# Mutational analysis of a nanobody against the UDP-glucose protein target

The target is a protein chain designated UDP-glucose, possibly one domain of a larger protein.

Target sequence: MAPVQVKKICCIGAGYVGGPTCAVIALKCPDIQVTIVDLNQARVDAWNSPDFALPIYEPGLVDVVKEARGRNLFFSTDVDKGIQEADLIFVSVNTPTKKSGVGAGLLLT

Starting nanobody: QVQLQESGGGLVQPGGSLRLSCAASGTIVSSYSMGWYRQAPGKERELVASILSSGTKNYAESVEGRFTISRDNVKNTLYLQMNSLKPEDTAMYYCRDFRHGSWGQGTQVTVSS

A model of the two together, with the target as the first chain:
Amino acid sequence: MAPVQVKKICCIGAGYVGGPTCAVIALKCPDIQVTIVDLNQARVDAWNSPDFALPIYEPGLVDVVKEARGRNLFFSTDVDKGIQEADLIFVSVNTPTKKSGVGAGLLLT
Amino acid sequence: QVQLQESGGGLVQPGGSLRLSCAASGTIVSSYSMGWYRQAPGKERELVASILSSGTKNYAESVEGRFTISRDNVKNTLYLQMNSLKPEDTAMYYCRDFRHGSWGQGTQVTVSS
């Protein structure tokens, strides 16, 4: 039996935490496809902007997106497809929990 | 160290086809994520297609349905099949190994009547 390898990550939430965090994962892990999904079409459109008018300002973030977007980093509103295709799901929502302040979770599919 | 050599460029009429090759050494094409980029005169280098080590393929919207990225593990070679070529596809084409960030020297594609 071959070992299971993570090939696709779906990151739920393209906000202040999820967007930059998962973009850096894509940059550092070029062998893994990272899809950041969010129902907010305007936010996704901003992440996909050709002139890198990103919805969040953070030093160095534009360079991360320039390198990884299209390569192995993608932003989409198709949440169901992102989840269905993923080997791992990273949940980055601003929901207080007992576990983490960023709401991150790890799900194997 | 990784060395990449592109070939297969040339002059072709609109609607024509070309297949680009990227011969690799110092990396195993089937084991690493790689891609094709292009740079038209006066423009920034842009990603055209990628193939990840998993086999997952991605394409720029401008070439979707016309270009196909593939690899041959026996020859250790990355390919870009370009069909239905348009004048706006005119550029220097480069292959790249994403792990090492290595570039080839480029091969010129010119689509002109």

The site comprises target loop residues Lys7, Pro30, Asp31, Ile32, Gly70, Arg71 and Asn72, strand residues Lys8, Gln33 and Phe74, and helix residue Glu67. Numbering is sequential along each chain and follows no antibody scheme. All structures and binding effects described here are computed predictions, not measurements.

## 1. Leucine in place of Arg96

With leucine in place of Arg96 in the binder's CDR3 loop, predicted binding suffers. Arg96 forms a salt bridge with target Glu67, whereas leucine finds no lasting partner. Loss of the charge pair is the likely cause, and the starting design remains the running best.

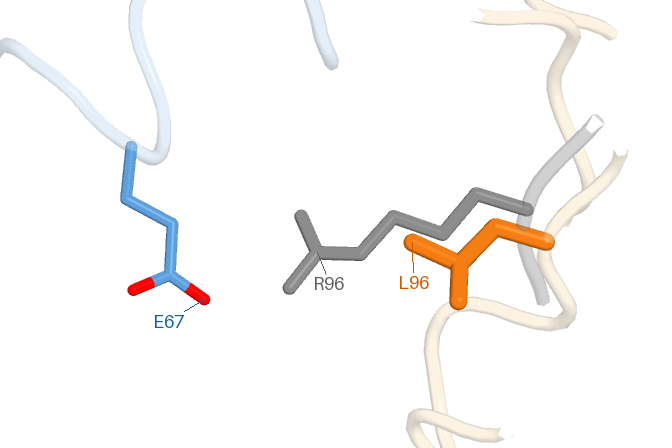
Leucine in place of Arg96 near target Glu67, with the old side chain gray, the new one orange and the target residue blue. In every panel, a dashed line is a polar contact in that particular model; the discussion ignores those that don't recur across predictions.

## 2. Methionine in place of Ser33, arginine in place of Thr56

Predicted binding with methionine in place of Ser33 (CDR1) and arginine in place of Thr56 (CDR2) is far weaker. Ser33 hydrogen-bonds to target Asp31 and the Pro30 backbone, while Thr56 only grazes target Lys8 and Gln33. The mutant cannot be placed reliably on the target. Methionine may crowd the loop and arginine may repel Lys8, but their effects are not separated.

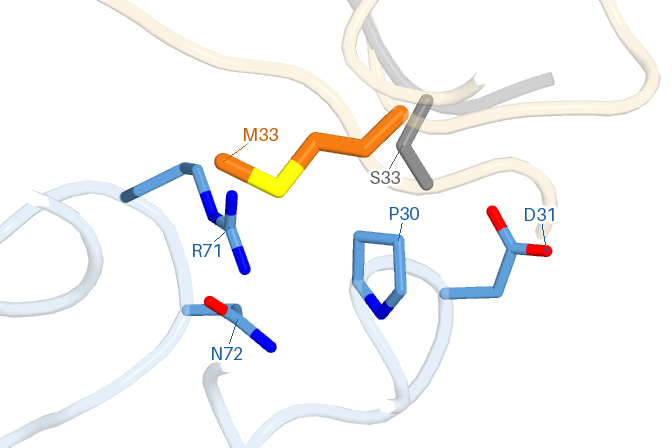
Methionine in place of Ser33, overlaid on the earlier pose, with target Pro30, Asp31, Arg71 and Asn72.

## 3. Tryptophan in place of Ser33, glutamate in place of Phe98

With tryptophan in place of Ser33 and glutamate in place of Phe98 (CDR3), computed affinity falls far below the running best. Phe98 originally rests against target Arg71. Glutamate could in principle pair with that arginine, but no dependable binding mode emerges. Tryptophan may be too bulky for the serine's position, although either mutation could be responsible.

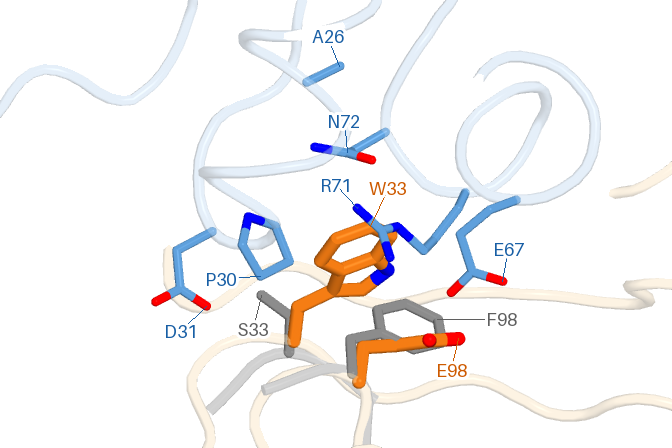
Tryptophan in place of Ser33 and glutamate in place of Phe98, overlaid on the earlier pose, near target Pro30, Asp31 and Arg71.

## 4. Asparagine in place of Phe98

Modelling indicates that asparagine in place of Phe98 strengthens the interface. Asparagine still lies against target Arg71. Binder Ser33 gives up a hydrogen bond to target Asp31 but settles against Pro30 and Asp31, and binder Ser50 gains packing with Arg71. The smaller side chain may let its neighbours sit closer. This mutant becomes the running best.

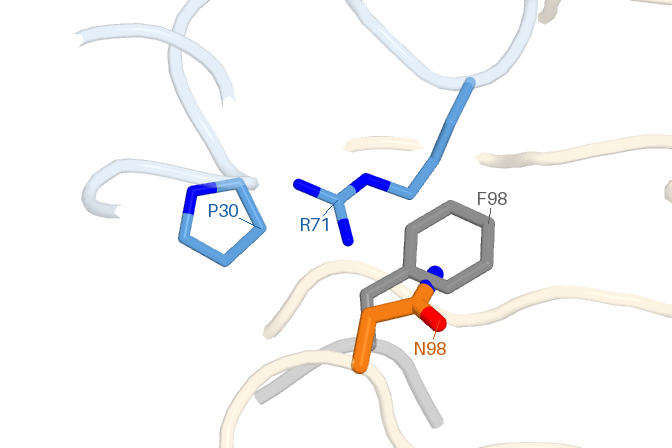
Asparagine in place of Phe98, with target Pro30 and Arg71.

## 5. Leucine in place of Thr56, isoleucine in place of Gly101

With leucine in place of Thr56 and isoleucine in place of Gly101 (CDR3), the nanobody ends up a stronger predicted binder. Leucine fits against target Lys8 and Gln33, which threonine hardly reaches, plausibly covering the hydrocarbon portions of these polar side chains. Position 101 has no persistent target contact before or after. The contacts point to leucine, but neither mutation is tested alone, and both are carried forward.

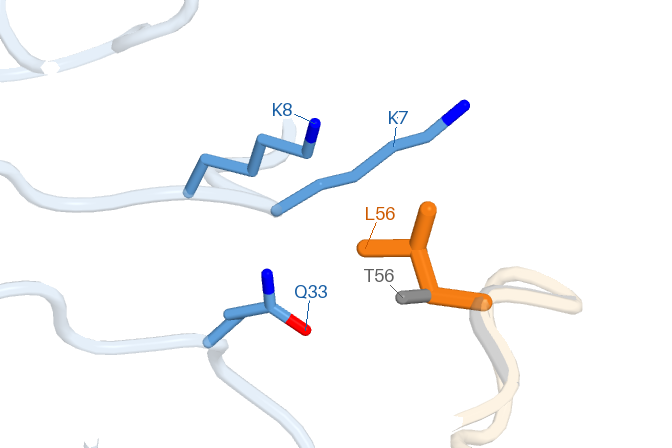
Leucine in place of Thr56, with target Lys7, Lys8 and Gln33.

## 6. Arginine in place of Ser53

With arginine in place of Ser53 (CDR2), modelled binding suffers. In the running best, Ser53 sits against target Asp31 and makes side-chain and backbone hydrogen bonds to it. Arginine retains only the packing and forms no salt bridge despite its opposite charge. The lost bonds may explain the decline in this background.

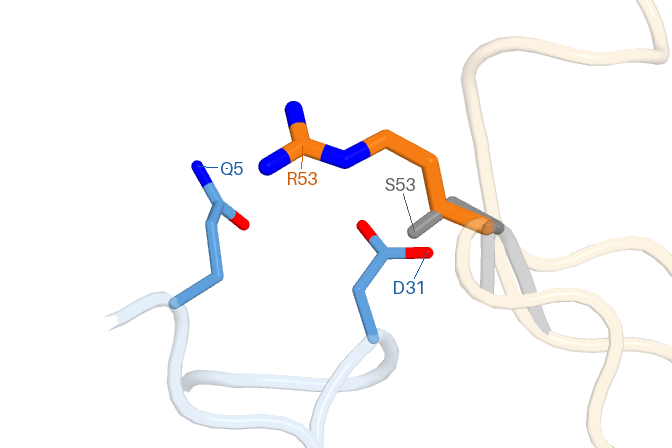
Arginine in place of Ser53, with target Gln5 and Asp31.

## 7. Leucine in place of Arg96, phenylalanine in place of Arg99

Expected binding with leucine in place of Arg96 and phenylalanine in place of Arg99, both in CDR3, is far weaker. In the running best, Arg96 pairs with target Glu67 despite the nearby positive charge of target Arg71, and Arg99 merely brushes Pro30. The mutant has no well-defined orientation. Losing the Glu67 salt bridge probably contributes, as in mutant 1, and removing Arg99 may add to the cost.

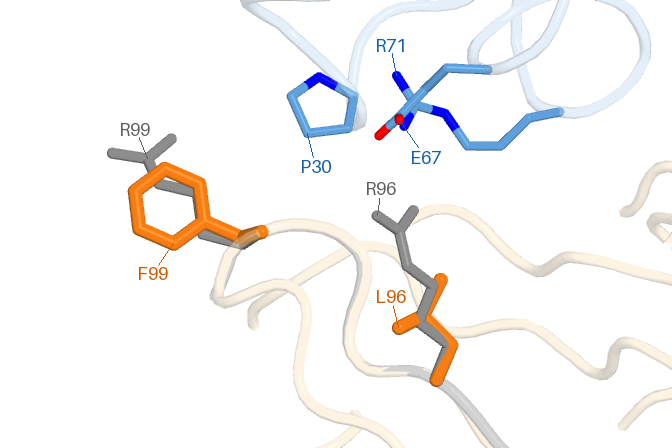
Leucine in place of Arg96 and phenylalanine in place of Arg99, overlaid on the earlier pose, with target Pro30, Glu67 and Arg71.

## 8. Alanine in place of Ser31

With alanine in place of binder Ser31 (CDR1), computed affinity declines relative to the running best. The mutation removes a hydroxyl, but both side chains only skim target Asp31, so the contacts do not explain the loss.

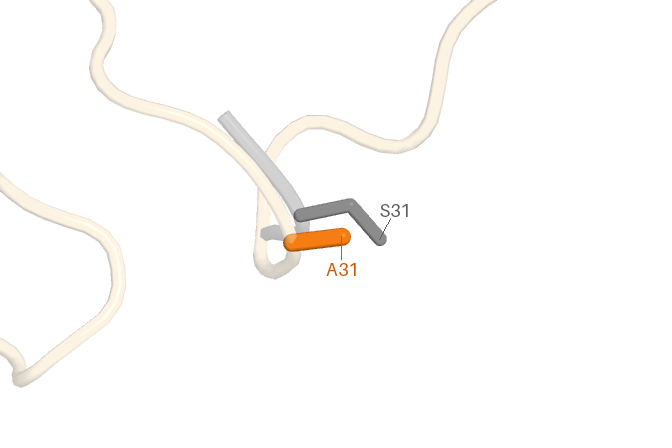
Alanine in place of Ser31, with no target residue close enough to be drawn.

## 9. Serine in place of Tyr32, arginine in place of Ser53, phenylalanine in place of Asn98

Modelling indicates that serine in place of Tyr32 (CDR1), arginine in place of Ser53 and phenylalanine in place of Asn98 together strengthen the interface. Position 32 loses its marginal contact with target Asp31, Arg53 again keeps only packing with Asp31, and Phe98 rests on target Arg71 as asparagine does.

Elsewhere, binder Arg99 gains a salt bridge to Asp31 and packing with Pro30. Binder Ser33 trades its backbone hydrogen bond to Asp31 for a side-chain one and loses packing with Pro30, while binder Asn58 loses a hydrogen bond to the Arg71 backbone.

Arg53 and Phe98 each fare worse in earlier comparisons, so their effects may depend on context. Removing the tyrosine might help Arg99 engage, but no mutant isolates that change. All three mutations enter the running best.

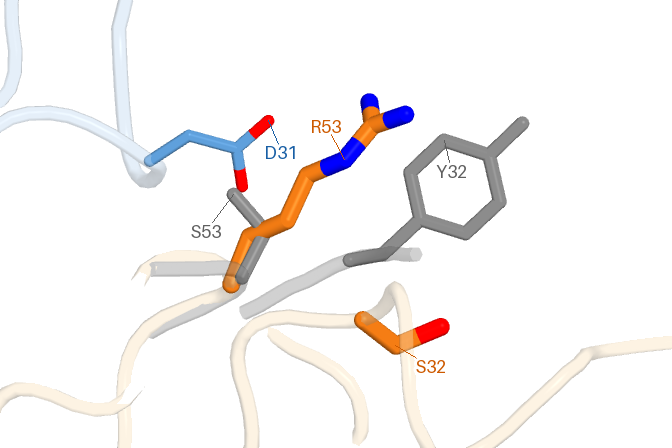
Arginine in place of Ser53 and serine in place of Tyr32, with target Asp31.

## 10. Histidine in place of Phe98, serine in place of Arg99

With histidine in place of Phe98 and serine in place of Arg99, predicted binding suffers severely. Histidine keeps the contact with target Arg71 and adds Pro30, but serine loses the Asp31 salt bridge and scarcely reaches Pro30. Binder Ser33 gains packing with Pro30 and Asp31 and returns to a backbone hydrogen bond with Asp31. The short serine may leave this loop poorly covered, though histidine could share the blame.

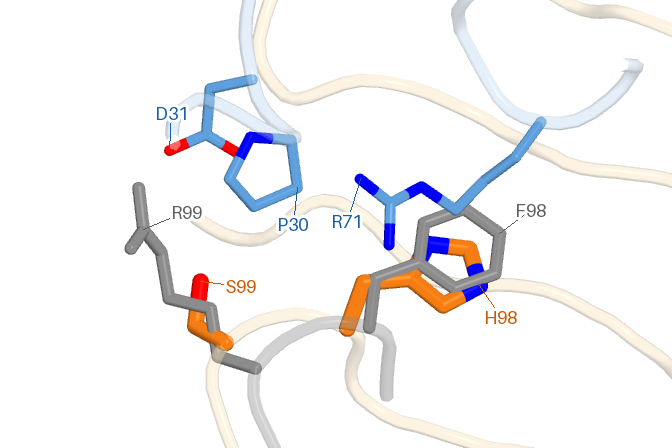
Histidine in place of Phe98 and serine in place of Arg99, with target Pro30, Asp31 and Arg71.

## 11. Tyrosine in place of Ser33, glutamine in place of Leu56, aspartate in place of Phe98

Modelled binding with tyrosine in place of Ser33, glutamine in place of Leu56 and aspartate in place of Phe98 is far weaker. The original residues respectively hydrogen-bond to target Pro30 and Asp31, cover Lys8 and Gln33, and lean on Arg71. The new contacts are too uncertain to assign. As in mutant 3, bulk at position 33 accompanies an acid at 98, and no single cause can be identified.

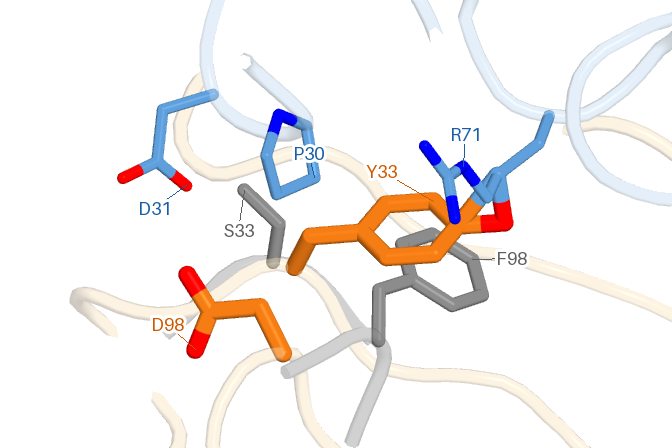
Tyrosine in place of Ser33 and aspartate in place of Phe98, with target Pro30, Asp31 and Arg71.

## 12. Threonine in place of Ser33

With threonine in place of Ser33, computed affinity drops far below the running best. Threonine preserves the hydrogen bond to target Asp31, but the bond to the Pro30 backbone gives way to simple packing. So large a penalty for an added methyl group suggests tight geometry, consistent with the mutants carrying larger residues here.

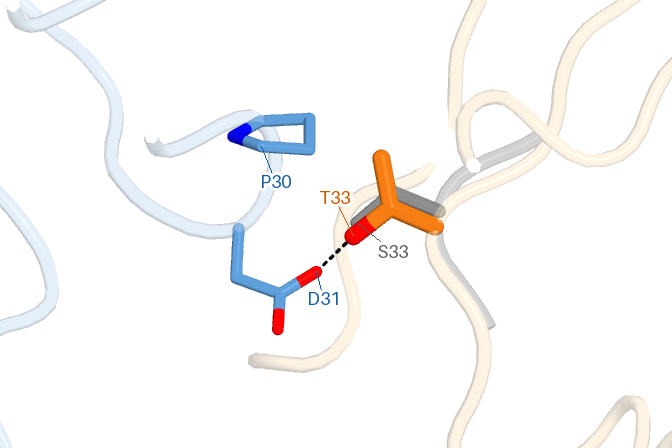
Threonine in place of Ser33, with target Pro30 and Asp31.

## 13. Tyrosine in place of Leu52 and Phe98

Modelling indicates that tyrosine in place of both Leu52 (CDR2) and Phe98 greatly weakens the interface. Leu52 nestles against target Gln33 and Asn72, and Phe98 against Arg71, but the mutant yields no trustworthy arrangement. Each mutation adds bulk and a hydroxyl, and either may disturb the fit.

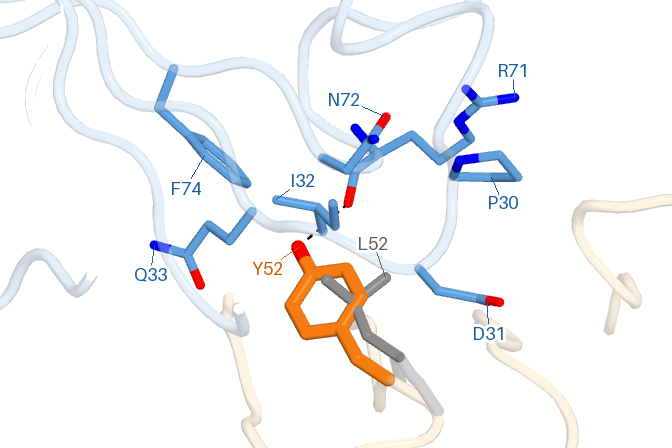
Tyrosine in place of Leu52, with target residues including Gln33, Asn72 and Phe74.

## 14. Tryptophan in place of Arg99

With tryptophan in place of Arg99, the nanobody is predicted to bind about as well as the running best. Tryptophan keeps the packing with target Pro30 and replaces the Asp31 salt bridge with packing and a hydrogen bond. Binder Ser33 also gains packing with Asp31. A large hydrogen-bond donor apparently can stand in for the charge, but the running best retains Arg99.

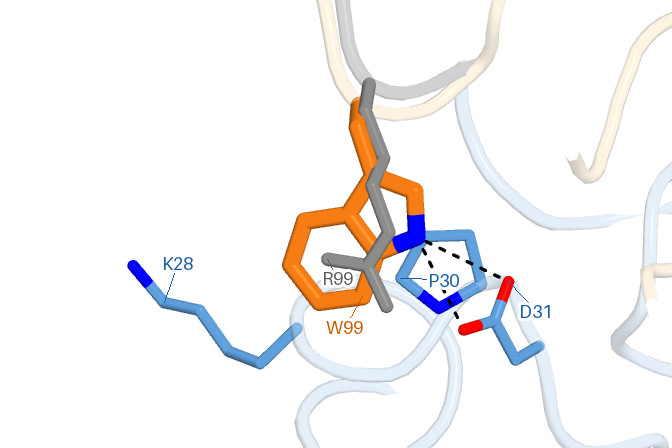
Tryptophan in place of Arg99, with target Lys28, Pro30 and Asp31.

## 15. Phenylalanine in place of Leu52, tryptophan in place of Arg99

With phenylalanine in place of Leu52 and tryptophan in place of Arg99, expected binding suffers badly. Tryptophan makes the same contacts as in mutant 14, where it is tolerated, which implicates phenylalanine. The ring keeps target Asn72 but leaves Gln33 for Asp31 and Arg71. Binder Leu47 loses packing with target Gly70, Leu56 loses Gln33, and Ser50 loses its hydrogen bond to the Arg71 backbone, suggesting that the ring pries its neighbours away.

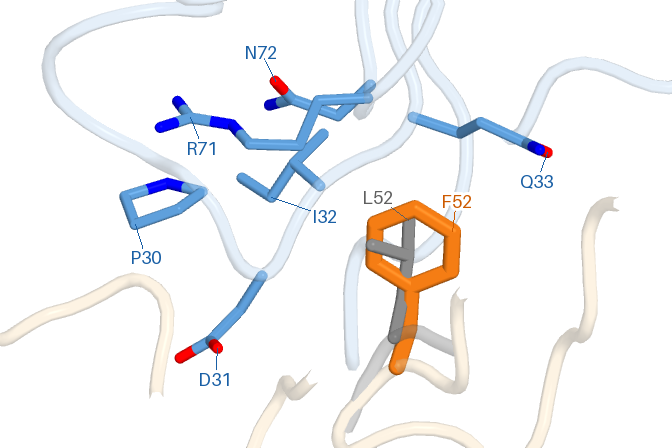
Phenylalanine in place of Leu52, with target residues including Asp31, Gln33, Arg71 and Asn72.

## 16. Phenylalanine in place of Arg53

Predicted binding with phenylalanine in place of Arg53 is far weaker. Arginine lies against target Asp31, whereas the mutant's placement is unresolved. A rigid nonpolar ring probably suits this acidic neighbour less well than serine or arginine does.

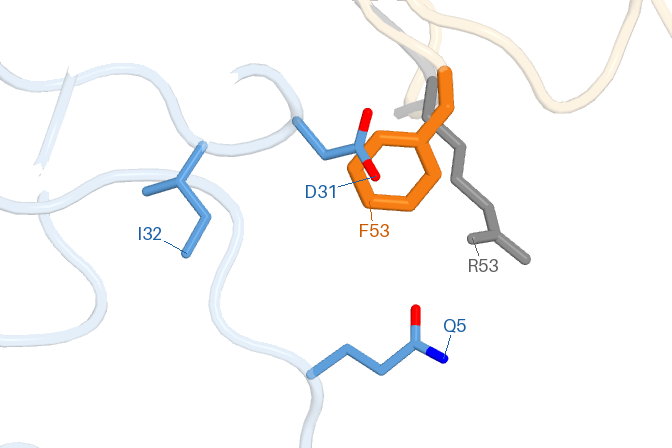
Phenylalanine in place of Arg53, overlaid on the earlier pose, with target Gln5, Asp31 and Ile32.

## Final design and target preferences

Mutant 9 is the best overall, with a confidently modelled interface and far better predicted binding than the start. It carries serine in place of Tyr32, arginine in place of Ser53, leucine in place of Thr56 and isoleucine in place of Gly101.

Final nanobody: QVQLQESGGGLVQPGGSLRLSCAASGTIVSSSSMGWYRQAPGKERELVASILRSGLKNYAESVEGRFTISRDNVKNTLYLQMNSLKPEDTAMYYCRDFRHISWGQGTQVTVSS

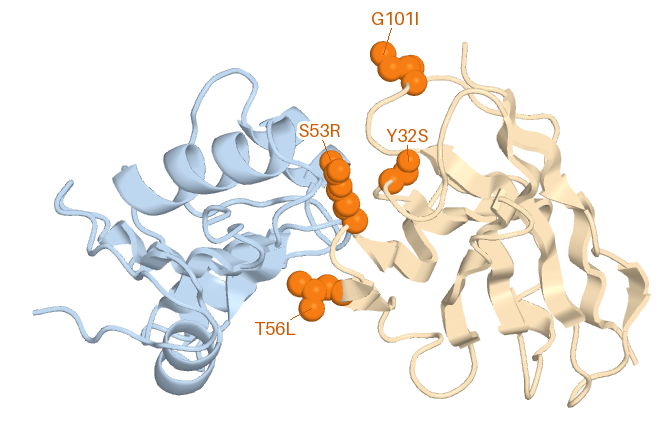
The final complex, with the target pale blue, the binder pale orange and side chains that differ from the start as orange spheres.

At the target's Pro30–Asp31 loop, the predictions favor serine at binder position 33 and a large hydrogen-bond donor, arginine or tryptophan, at 99. They also favor arginine at 96 to pair with Glu67, leucine at 52 against Gln33 and Asn72, and probably leucine at 56 over Lys8 and Gln33. Serine or arginine can serve at 53, and asparagine or phenylalanine at 98, depending on the surrounding residues. Binder Leu47 in the framework and Ser50, Ser54 and Asn58 in CDR2 complete the interface, but their alternatives are untested.

The predictions argue against anything larger than serine at 33, aromatic rings at 52 or 53, an uncharged leucine at 96 and alanine at 31. Acids at 98 and serine or phenylalanine at 99 also look unfavorable, although that evidence comes only from combined mutations.